Fitting an antibody to a glutaredoxin domain

The surface this antibody covers is a patch of helices and loops where acidic side chains lie beside a proline, a histidine, a phenylalanine and a few leucines. It belongs to a glutaredoxin domain-containing protein from Sarcocystidae. Every structure and binding effect described here is computed rather than measured.

The target sequence: MSCGVKCDKEVGEHLCSLVKGHKVVVFTKEHDPLSFEVVETLKQINPKDLKIVDLDKCERKEEALDLLEKKTGARPGPRVFIDGKFVDDLETSLKDTDLREVLEKKCKDAGAL

The starting antibody Fv: VH: DVQLQESGPSLVKPSQTLSLTCSVTGDSVANGFWSWIRKFPGNRLEYMGYVFGKGNAYYNPSLKSRISITRDTSKNQYYLDLNSVTTEDTATYYCANHELDYWGQGTLVTVSA VL: DIVLTQSPATLSVTPGNSVSLSCRASQSAGDSVHWYQQKSHESPRLLIKYASERESGIPSRFSGSGSGTDFTLSINSVETEDFGMYFCQQRKKRTLTFGGGTKLEIK

Predicted starting complex, target first:
């Protein structure tokens, strides 16, 4: 089973199943305003099959964060996966484009609208 | 080393718009999230909102109909506009990064006829 | 919104004695509570992050504890420069909120 987040035992398998099992997945970081803005914007867009993973409620939060960082790099913001693929240009795109516009286009391109 | 400095009028008449500028050095306003906070007489602090990205903003719901926070990356400044002020808006206004570990010195704005 | 209630409103102390300041949240804030000091005519100064993490440059006599709804700032052996206002602040929710403050003053 491969989903772009390499599994070690239990945590990695769970993260992979979330990314593969839902059209749009957001892993939120505690204390992070971009996580709040992405979640609120995606709720307004209302794409098909949106899954929000609140890492603050994860029993093995630090382990999950480490695995996400290995796949997506160290960064302050949330991790958004659409159609199983990490959105790696979110923060860069925001410098020139509105958040709703960026997310709506990516959801549309992936057939999640 | 981030530094923030508020500027603007110290006296505003009721029903006018209170307009303040925050000048930032040591970091770019294009990066991250930038906040306004105010402190009323009697030591009550109120978080007002933030700006991020290309001009996305979040506002405290208590102020939503009256507040606008904007930014100008070419001047490395961001702004507060508060419409239709009353004497209840008399306060010391602070700009700060969203982490609230760097604050401006604060500027007292009095709303009086 | 998460409402933060600080007590006592005023705390009088002789320098050299130790004090504890309370902050209670109306719903769980996890560990997402910061503590600030504000002296007259100054900007707020961050003391403690995430309930218990002392900010760089803050004297070790300051410490924080708690989680969920109950948080405490402790000052061991209060010094004269410690007098002023103390605020807790939560960042669990999108709208940040502050406690009403505790004034620490000389007895």
């Amino acid at each position: 089973m491969s989903c772009g987040v390499k599994c070690d035992k239990e945590v990695g398998e769970h993260l992979c199943s979330l990314v593969k099992g839902h059209k749009v997945v957001v892993f939120t970081k505690e204390h992070d305003p971009l996580s709040f803005e992405v979640v609120e914007t995606l709720k307004q867009i209302n794409p098909k099959d949106l899954k929000i993973v609140d890492l603050d409620k994860c029993e093995r939060k630090e382990e999950a964060l480490d695995l996400l960082e290995k796949k997506t790099g160290a960064r302050p913001g949330p991790r958004v996966f659409i159609d199983g693929k990490f959105v790696d240009d979110l923060e860069t795109s925001l410098k020139d484009t509105d958040l709703r516009e960026v997310l709506e286009k990516k959801c549309k391109d992936a057939g999640a609208l | 080393d981030v530094q923030l400095q508020e500027s603007g009028p110290s006296l505003v008449k009721p029903s006018q718009t209170l307009s303040l500028t925050c000048s930032v050095t040591g970091d770019s306003v294009a990066n991250g999230f930038w906040s306004w906070i105010r402190k009323f007489p009697g030591n009550r602090l109120e978080y007002m909102g933030y700006v991020f990205g290309k001009g996305n903003a979040y506002y405290n719901p208590s102020l939503k109909s009256r507040i606008s926070i904007t930014r100008d990356t070419s001047k490395n400044q961001y702004y507060l506009d508060l419409n239709s002020v009353t004497t209840e808006d008399t306060a010391t206004y602070y700009c700060a990064n969203h982490e609230l570990d760097y604050w401006g010195q604060g500027t007292l704005v009095t709303v009086s006829a | 919104d998460i409402v933060l209630t600080q007590s006592p409103a005023t705390l009088s102390v002789t320098p050299g004695n130790s004090v504890s300041l309370s902050c209670r949240a109306s719903q769980s804030a996890g560990d997402s509570v910061h503590w600030y000091q504000q002296k007259s005519h100054e900007s707020p100064r961050l003391l403690i992050k995430y309930a218990s993490e002392r900010e760089s440059g803050i004297p070790s006599r300051f410490s924080g504890s708690g989680s969920g709804t109950d948080f405490t700032l402790s000052i061991n052996s209060v010094e004269t420069e410690d007098f002023g206002m103390y605020f807790c602040q939560q960042r669990k929710k999108r709208t940040l909120t502050f406690g009403g403050g505790t004034k620490l003053e000389i007895k």

Binder residues carry HC for the heavy chain or LC for the light chain, and residues without a prefix are the target's. Numbering runs sequentially along each chain and follows no antibody scheme.

At the start, the HC loops cover Pro33, Leu34 and Glu37, along with the stretch from Leu94 to Leu99. The LC loops face Glu30, His31, Phe36, Glu37 and Glu40. Each mutant is built on the running best, initially this design, and compared with it.

1. Should we worry about HC Asn56→Ser/LC Arg91→Lys/LC Arg94→Leu? HC Asn56 hydrogen-bonds to Asp98, LC Arg91 grazes His31 and Phe36, and LC Arg94 lies against Phe36 and Glu40 while salt-bridging Glu37. Yes, binding is predicted to worsen. The serine and lysine find no lasting contact, the leucine rests on Pro33 and Phe36, and HC Lys54 loses its backbone hydrogen bond to Leu94. Nonpolar packing probably fails to repay the lost polar bonds.

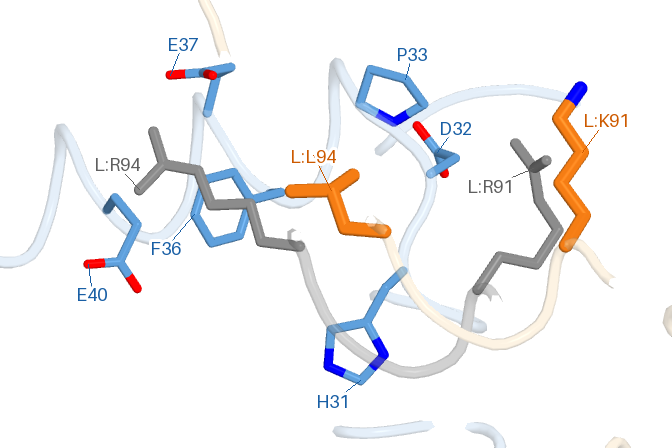
LC Arg94→Leu/LC Arg91→Lys near His31, Phe36 and Glu37, with old side chains gray, new ones orange and target residues blue. Throughout, dashed lines are the polar contacts of just the one model drawn; the text follows the consensus of the predictions, so the two can differ.

2. Is HC Asn31→Ile/HC Asn56→Tyr/LC Lys93→Tyr favorable or unfavorable? HC Asn31 brushes Lys95, HC Asn56 bonds to Asp98, and LC Lys93 just reaches Phe36. Strongly unfavorable, by prediction. The isoleucine leans on Lys95, HC Tyr56 both packs against and bonds to Asp98, and LC Tyr93 stays peripheral. HC Phe52 loses touch with Leu99, but the contacts hardly explain so large a drop.

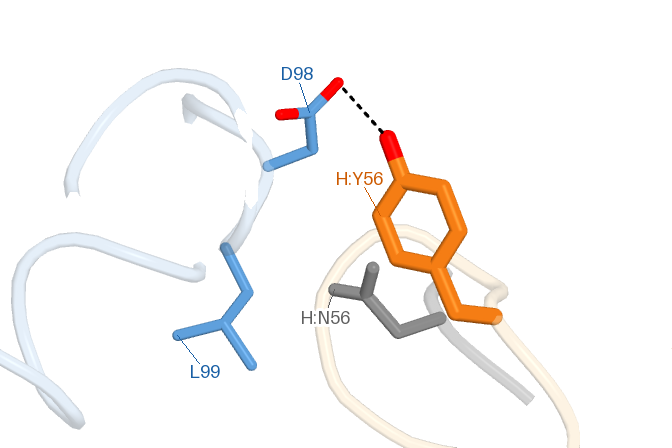
HC Asn56→Tyr beside the target's Asp98 and Leu99.

3. Would HC His98→Tyr/LC Tyr50→Leu/LC Arg91→Leu make the binder better? HC His98 sits on Pro33, LC Tyr50 sits on His31, and LC Arg91 skims His31 and Phe36. Probably, yes: predicted binding improves, and this becomes the running best. HC Tyr98 and LC Leu50 keep their predecessors' partners, while LC Leu91 settles against His31. Leucine may suit that ring better than a charged arginine does, though no edit can be credited alone.

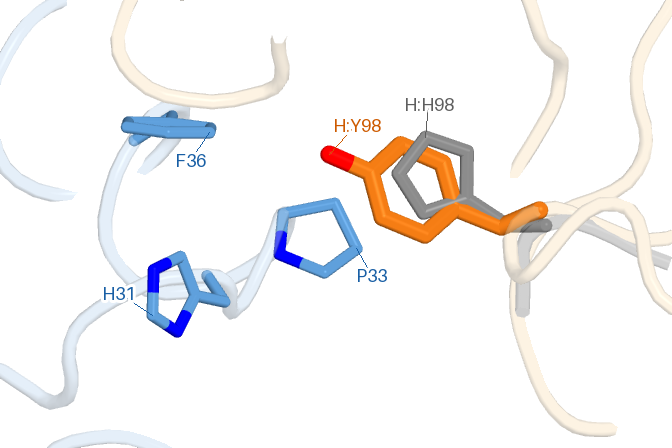
HC His98→Tyr with His31, Pro33 and Phe36.

4. True or false: HC Tyr58→Lys/LC Gly30→Ser/LC Ser32→Ala would cost some binding? HC Tyr58 grazes Glu37, LC Gly30 has no regular partner, and LC Ser32 hydrogen-bonds to Glu30 and His31. True, modelled binding falls. The lysine forms salt bridges with Glu37 and Glu40, but neither new LC residue engages the target. Losing the hydroxyl of LC Ser32 may outweigh the added charge pairing.

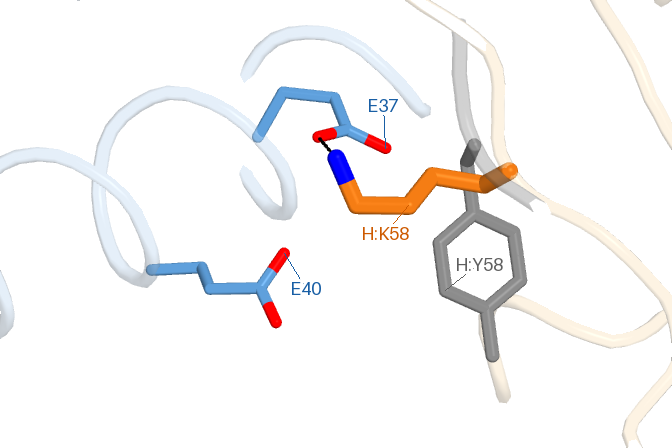
HC Tyr58→Lys beside Glu37 and Glu40.

5. In brief, what does HC Phe52→Thr/HC Tyr58→Phe/HC Tyr98→Trp do to binding? HC Phe52 lies against Glu37 and Leu99, HC Tyr58 brushes Glu37, and HC Tyr98 covers Pro33. A steep predicted decline. The mutant cannot be placed reliably on the target, so its contacts are unknown. Threonine may be too small to replace the ring, or tryptophan too bulky beside Pro33.

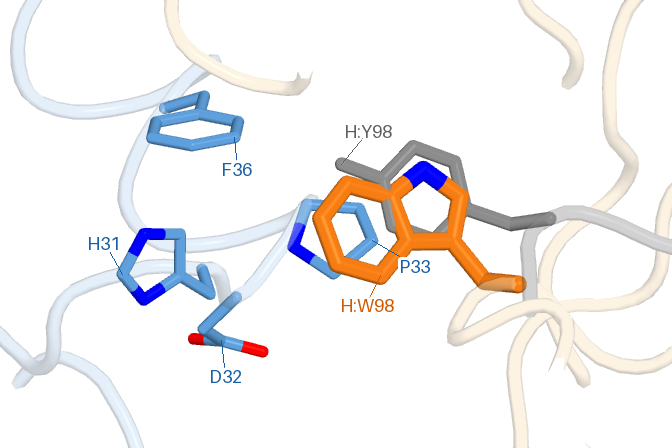
HC Tyr98→Trp near His31, Asp32, Pro33 and Phe36.

6. Is LC Arg54→Leu/LC Leu91→Ser/LC Lys92→Leu a good idea or a bad one? LC Arg54 has no lasting contact, LC Leu91 rests on His31, and LC Lys92 salt-bridges Glu30. A bad idea, as computed binding drops. LC Ser91 gains a hydrogen bond to His31 while LC Ser32 loses its own, and LC Leu92 merely lies against Glu30. Offering that carboxylate a nonpolar neighbor in place of a positive charge is a likely cost.

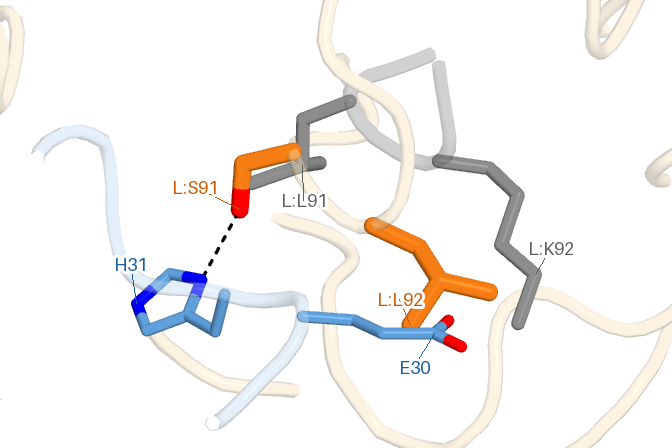
LC Lys92→Leu/LC Leu91→Ser with Glu30 and His31.

7. Is there reason to worry about HC Tyr98→Lys/LC Ser32→His/LC Lys93→Arg? HC Tyr98 covers Pro33, LC Ser32 bonds to Glu30 and His31, and LC Lys93 skims Phe36. Yes, binding is predicted to worsen sharply, and no dependable arrangement emerges. Lysine may be a poor substitute for an aromatic face against proline, and histidine may crowd the serine's site.

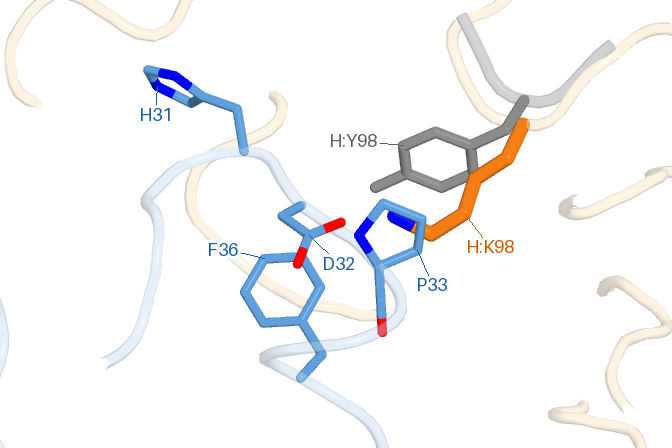
HC Tyr98→Lys near Pro33 and Phe36, with the mutant laid onto the earlier design's pose.

8. Does HC Gly53→Asp/HC Tyr58→His/LC Lys93→Leu count as favorable or unfavorable? The old residues make only glancing contact, with Leu94, Glu37 and Phe36 respectively. Very unfavorable in the prediction, which leaves the binder's position unresolved. One possibility is that the glycine's site has little room for a side chain, particularly an acidic one facing an acidic surface.

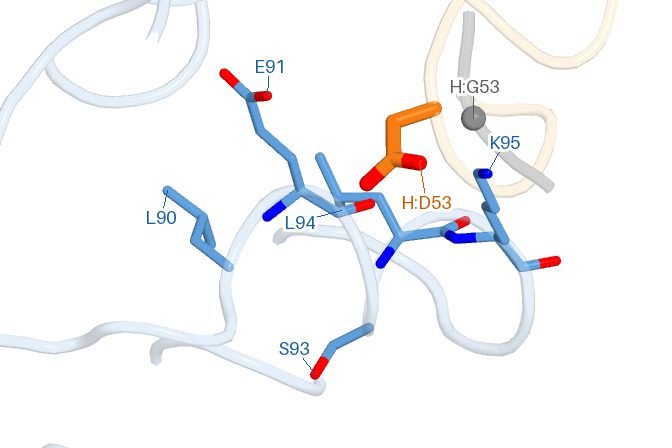
HC Gly53→Asp near Glu91, Leu94 and Lys95, overlaid on the earlier design's pose.

9. Would HC Tyr50→Ser/HC Phe52→Met/LC Arg94→Val improve the binder? All three old residues meet Glu37, through a hydrogen bond, packing and a salt bridge respectively, and between them they also touch Pro33, Phe36, Glu40 and Leu99. Probably not; the modelled result looks far worse. No trustworthy complex appears, plausibly because so much of the shell around Glu37 is removed at once.

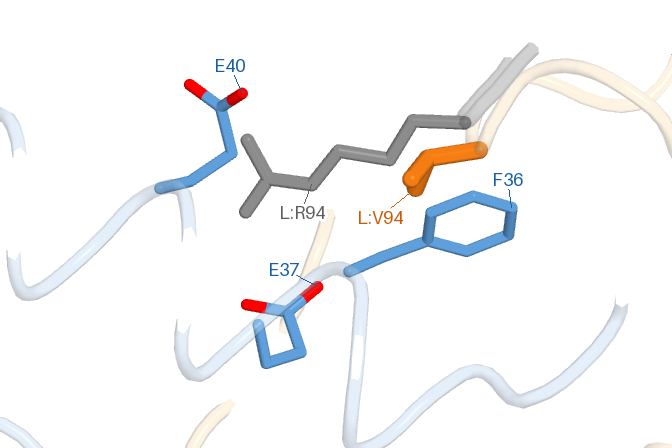
LC Arg94→Val with Phe36, Glu37 and Glu40, overlaid on the earlier design's pose.

10. True or false: HC Phe52→Val/LC Leu91→Tyr/LC Arg94→Asn would give up some binding? HC Phe52 contacts Glu37 and Leu99, LC Leu91 contacts His31, and LC Arg94 spans Phe36, Glu37 and Glu40. True, and the predicted loss is large. The docking is too uncertain to read, but valine and asparagine probably lack the reach of the residues they replace, and asparagine cannot form a salt bridge.

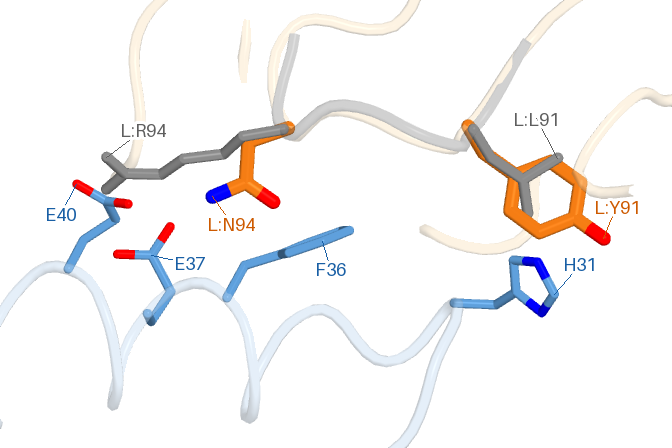
LC Arg94→Asn/LC Leu91→Tyr near His31, Phe36 and Glu37, overlaid on the earlier design's pose.

11. What is the short verdict on HC Phe52→Met/HC Tyr58→Phe/LC Leu91→Lys? HC Phe52 rests against Glu37 and Leu99, HC Tyr58 grazes Glu37, and LC Leu91 sits on His31. A large computed decline, with no settled binding mode. Flexible methionine may not reproduce the flat ring, and lysine returns a charge to the position beside His31.

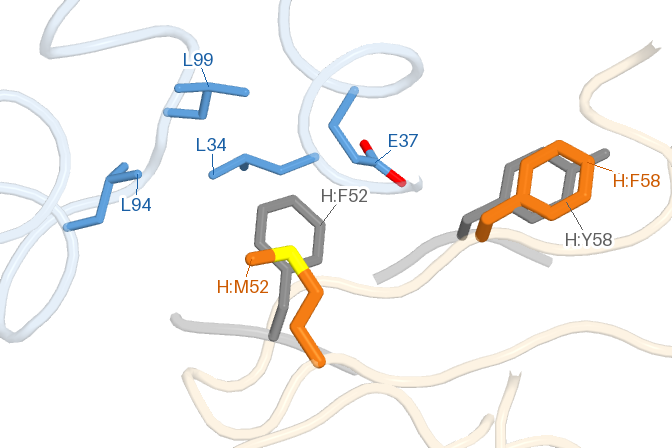
HC Phe52→Met/HC Tyr58→Phe among Leu34, Glu37, Leu94 and Leu99.

12. Good idea or bad: LC Ser32→Ala/LC Leu50→Tyr/LC Lys92→Glu? LC Ser32 bonds to Glu30 and His31, LC Leu50 touches His31, and LC Lys92 pairs with Glu30. Bad, since affinity is expected to drop. The alanine and tyrosine both lie against His31, but the serine's hydrogen bonds are gone and LC Glu92 sits close to Glu30. Turning attraction into repulsion probably contributes.

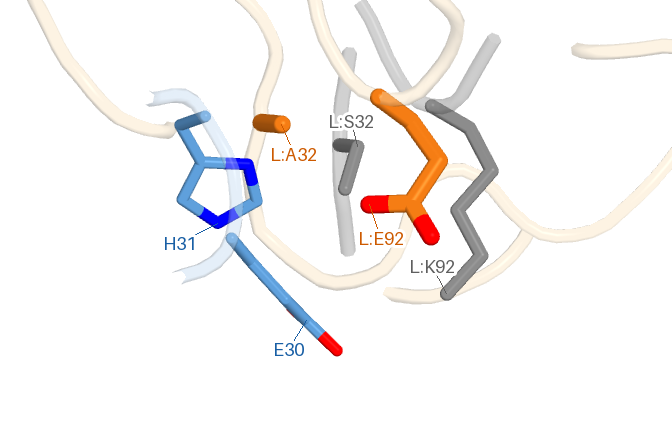
LC Lys92→Glu/LC Ser32→Ala beside Glu30 and His31.

13. Should HC Phe33→Tyr/HC Asn56→Val/LC Arg94→Pro concern us? HC Phe33 covers Pro33 and Leu34, HC Asn56 bonds to Asp98, and LC Arg94 meets Phe36, Glu37 and Glu40. Yes, predicted binding is much worse. The binder shifts, with the tyrosine bonding to Asp32 and the Leu34 backbone, the valine meeting Glu91, and the proline keeping only Phe36. HC Tyr50 and HC Phe52 both leave Glu37, a loss the new contacts apparently cannot offset.

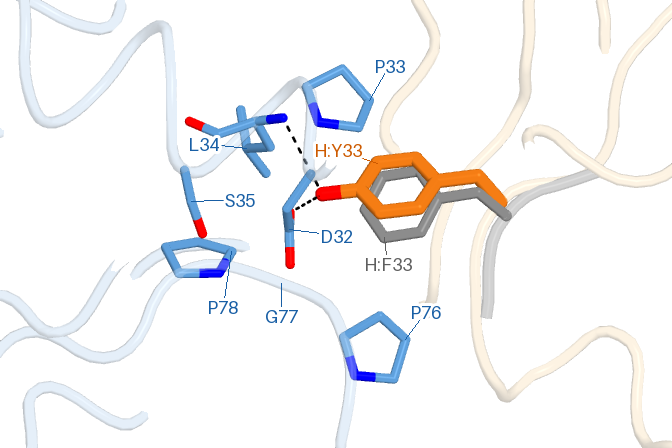
HC Phe33→Tyr near Asp32, Pro33 and Leu34, with the old binder laid onto the new pose.

14. Is HC Tyr50→Asn/HC Phe52→Asn/LC Arg94→Tyr favorable or unfavorable? The old side chains converge on Glu37 and also reach Pro33, Phe36, Glu40 and Leu99. Highly unfavorable, according to the prediction, which offers no credible placement. Small amides probably cannot fill the space of the HC rings, and tyrosine lacks the arginine's charge.

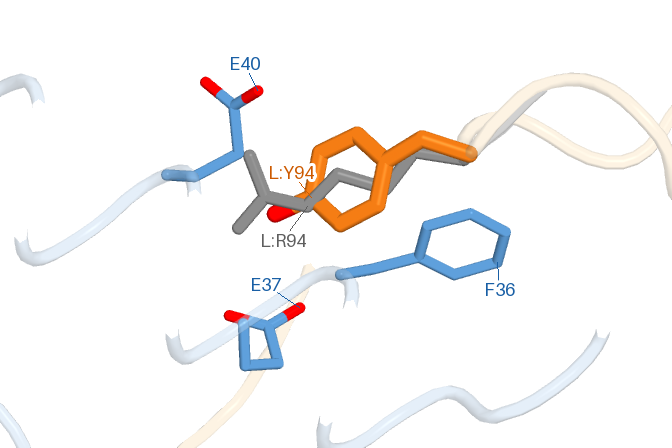
LC Arg94→Tyr with Phe36, Glu37 and Glu40, overlaid on the earlier design's pose.

15. Would HC Tyr50→Arg/HC Tyr58→His/LC Lys93→Phe give a better binder? HC Tyr50 rests on Pro33 and hydrogen-bonds to Glu37, while HC Tyr58 brushes Glu37 and LC Lys93 brushes Phe36. Probably not; computed binding looks far worse. The histidine and phenylalanine remain marginal, and the arginine only skims Pro33, Phe36 and Glu37, forming no salt bridge. The tyrosine's fit seems to matter more here than a complementary charge.

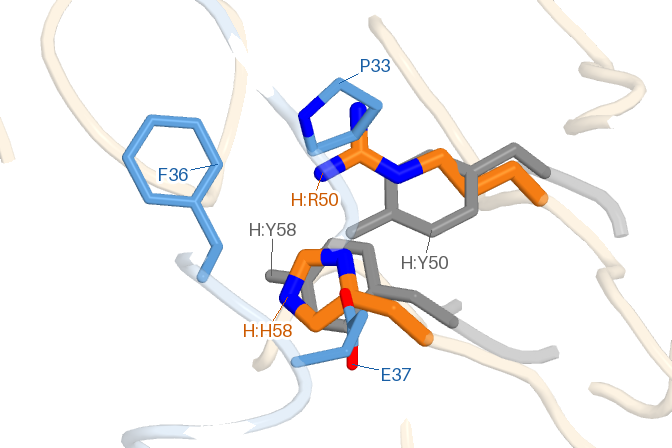
HC Tyr50→Arg/HC Tyr58→His near Pro33, Phe36 and Glu37.

16. True or false: HC Gly53→Leu/HC Asn56→Ile/LC Asp31→Thr would cost binding? HC Gly53 just reaches Leu94, HC Asn56 bonds to Asp98, and LC Asp31 grazes His31. True, a heavy loss is predicted, and the complex is left ill-defined. Leucine may crowd the glycine's site, as suspected for aspartate, and isoleucine has no side-chain group for hydrogen bonding.

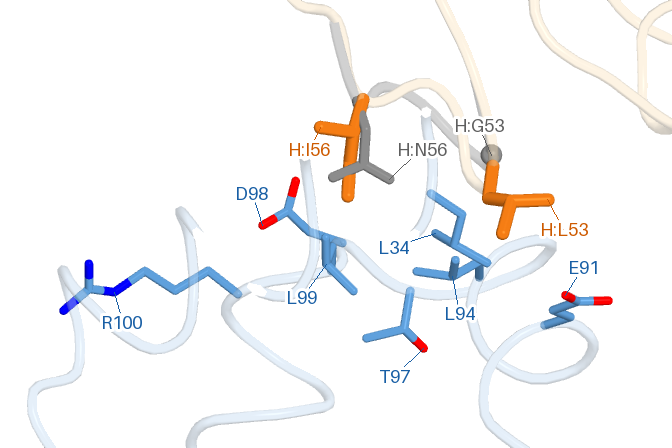
HC Asn56→Ile/HC Gly53→Leu near Leu94, Asp98 and Leu99, overlaid on the earlier design's pose.

17. What follows from HC Tyr50→Val/LC Asp31→Gly/LC Ser32→Asp? HC Tyr50 engages Pro33 and Glu37, LC Asp31 skims His31, and LC Ser32 bonds to Glu30 and His31. A sharp decline in predicted binding, without a reliable structure to inspect. Valine cannot supply the hydrogen bond to Glu37, and the new aspartate may repel Glu30.

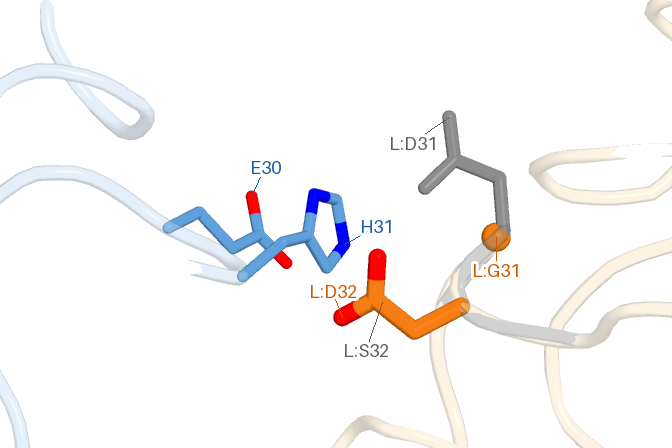
LC Ser32→Asp/LC Asp31→Gly beside Glu30 and His31, overlaid on the earlier design's pose.

18. Is HC Gly55→Asn/HC Tyr58→Lys/LC Thr95→Pro a good idea or a bad one? HC Tyr58 grazes Glu37, and the other two have no regular partner. A good idea: predicted affinity rises, and this becomes the running best. HC Lys58 salt-bridges Glu37, HC Asn55 bonds to Asp98 through its backbone, and the proline stays off the target. HC Phe33 now reaches Glu37, HC Arg71 bonds to the Leu94 backbone, and HC Lys54 trades a hydrogen bond to the Asp96 backbone for one with that of Thr97. Some packing against Pro33 and Glu40 is lost. The salt bridge plausibly helps, but the same lysine appears in the unsuccessful mutant 4, so the accompanying edits seem to matter.

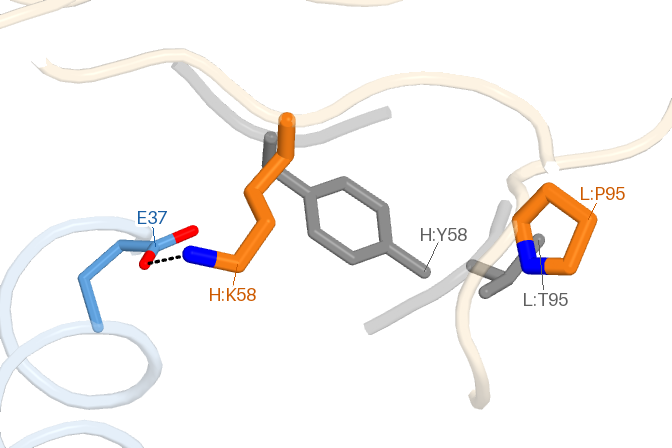
HC Tyr58→Lys/LC Thr95→Pro, shown with the target's Glu37.

The overall best is mutant 18, which carries HC His98→Tyr/LC Tyr50→Leu/LC Arg91→Leu forward from mutant 3 and adds HC Gly55→Asn/HC Tyr58→Lys/LC Thr95→Pro. It is predicted to bind far better than the starting design, with moderate confidence in the modelled interface.

Its sequence: VH: DVQLQESGPSLVKPSQTLSLTCSVTGDSVANGFWSWIRKFPGNRLEYMGYVFGKNNAKYNPSLKSRISITRDTSKNQYYLDLNSVTTEDTATYYCANYELDYWGQGTLVTVSA VL: DIVLTQSPATLSVTPGNSVSLSCRASQSAGDSVHWYQQKSHESPRLLIKLASERESGIPSRFSGSGSGTDFTLSINSVETEDFGMYFCQQLKKRPLTFGGGTKLEIK

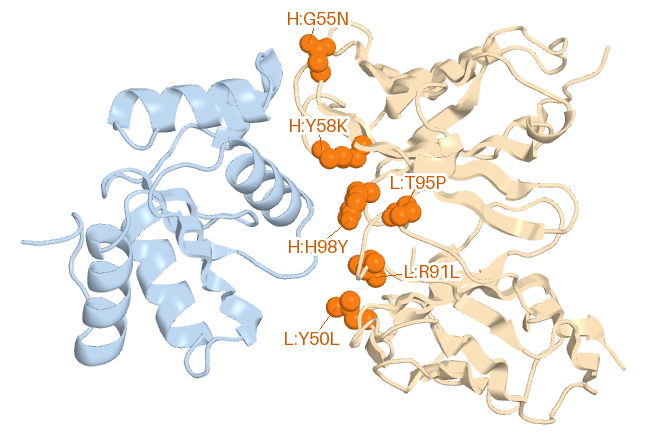
The whole final complex, with the target pale blue, the binder pale orange and side chains that differ from the start as orange spheres.

So what does this target want? Since the edits always come in groups, each preference is an inference. Above all, the predictions favor aromatic rings over Pro33, Leu34, Glu37 and Leu99, supplied by HC Phe33, HC Tyr50, HC Phe52 and HC Tyr98. Every mutant that replaces one of them fares far worse, even when the replacement is another ring.

Around that core, they favor well-placed positive charges, with HC Lys58 at Glu37 and LC Lys92 at Glu30, and nonpolar cover for His31 from LC Leu50 and LC Leu91. LC Arg94 and LC Ser32 also look worth keeping, since no mutant without them improves, although in the final model the arginine's clear contact is with Phe36 and the serine is not prominent. Along Leu94 to Leu99, the favored chemistry is hydrogen bonding, much of it involving backbone, from HC Lys54, HC Asn55, HC Asn56 and the framework residue HC Arg71.

The predictions argue against acidic side chains facing Glu30, added bulk at HC Gly53, and trading away the rings around Glu37. A new hydrogen bond or salt bridge is no guarantee of progress: several mutants gain one and still fall behind, apparently because they give up more elsewhere.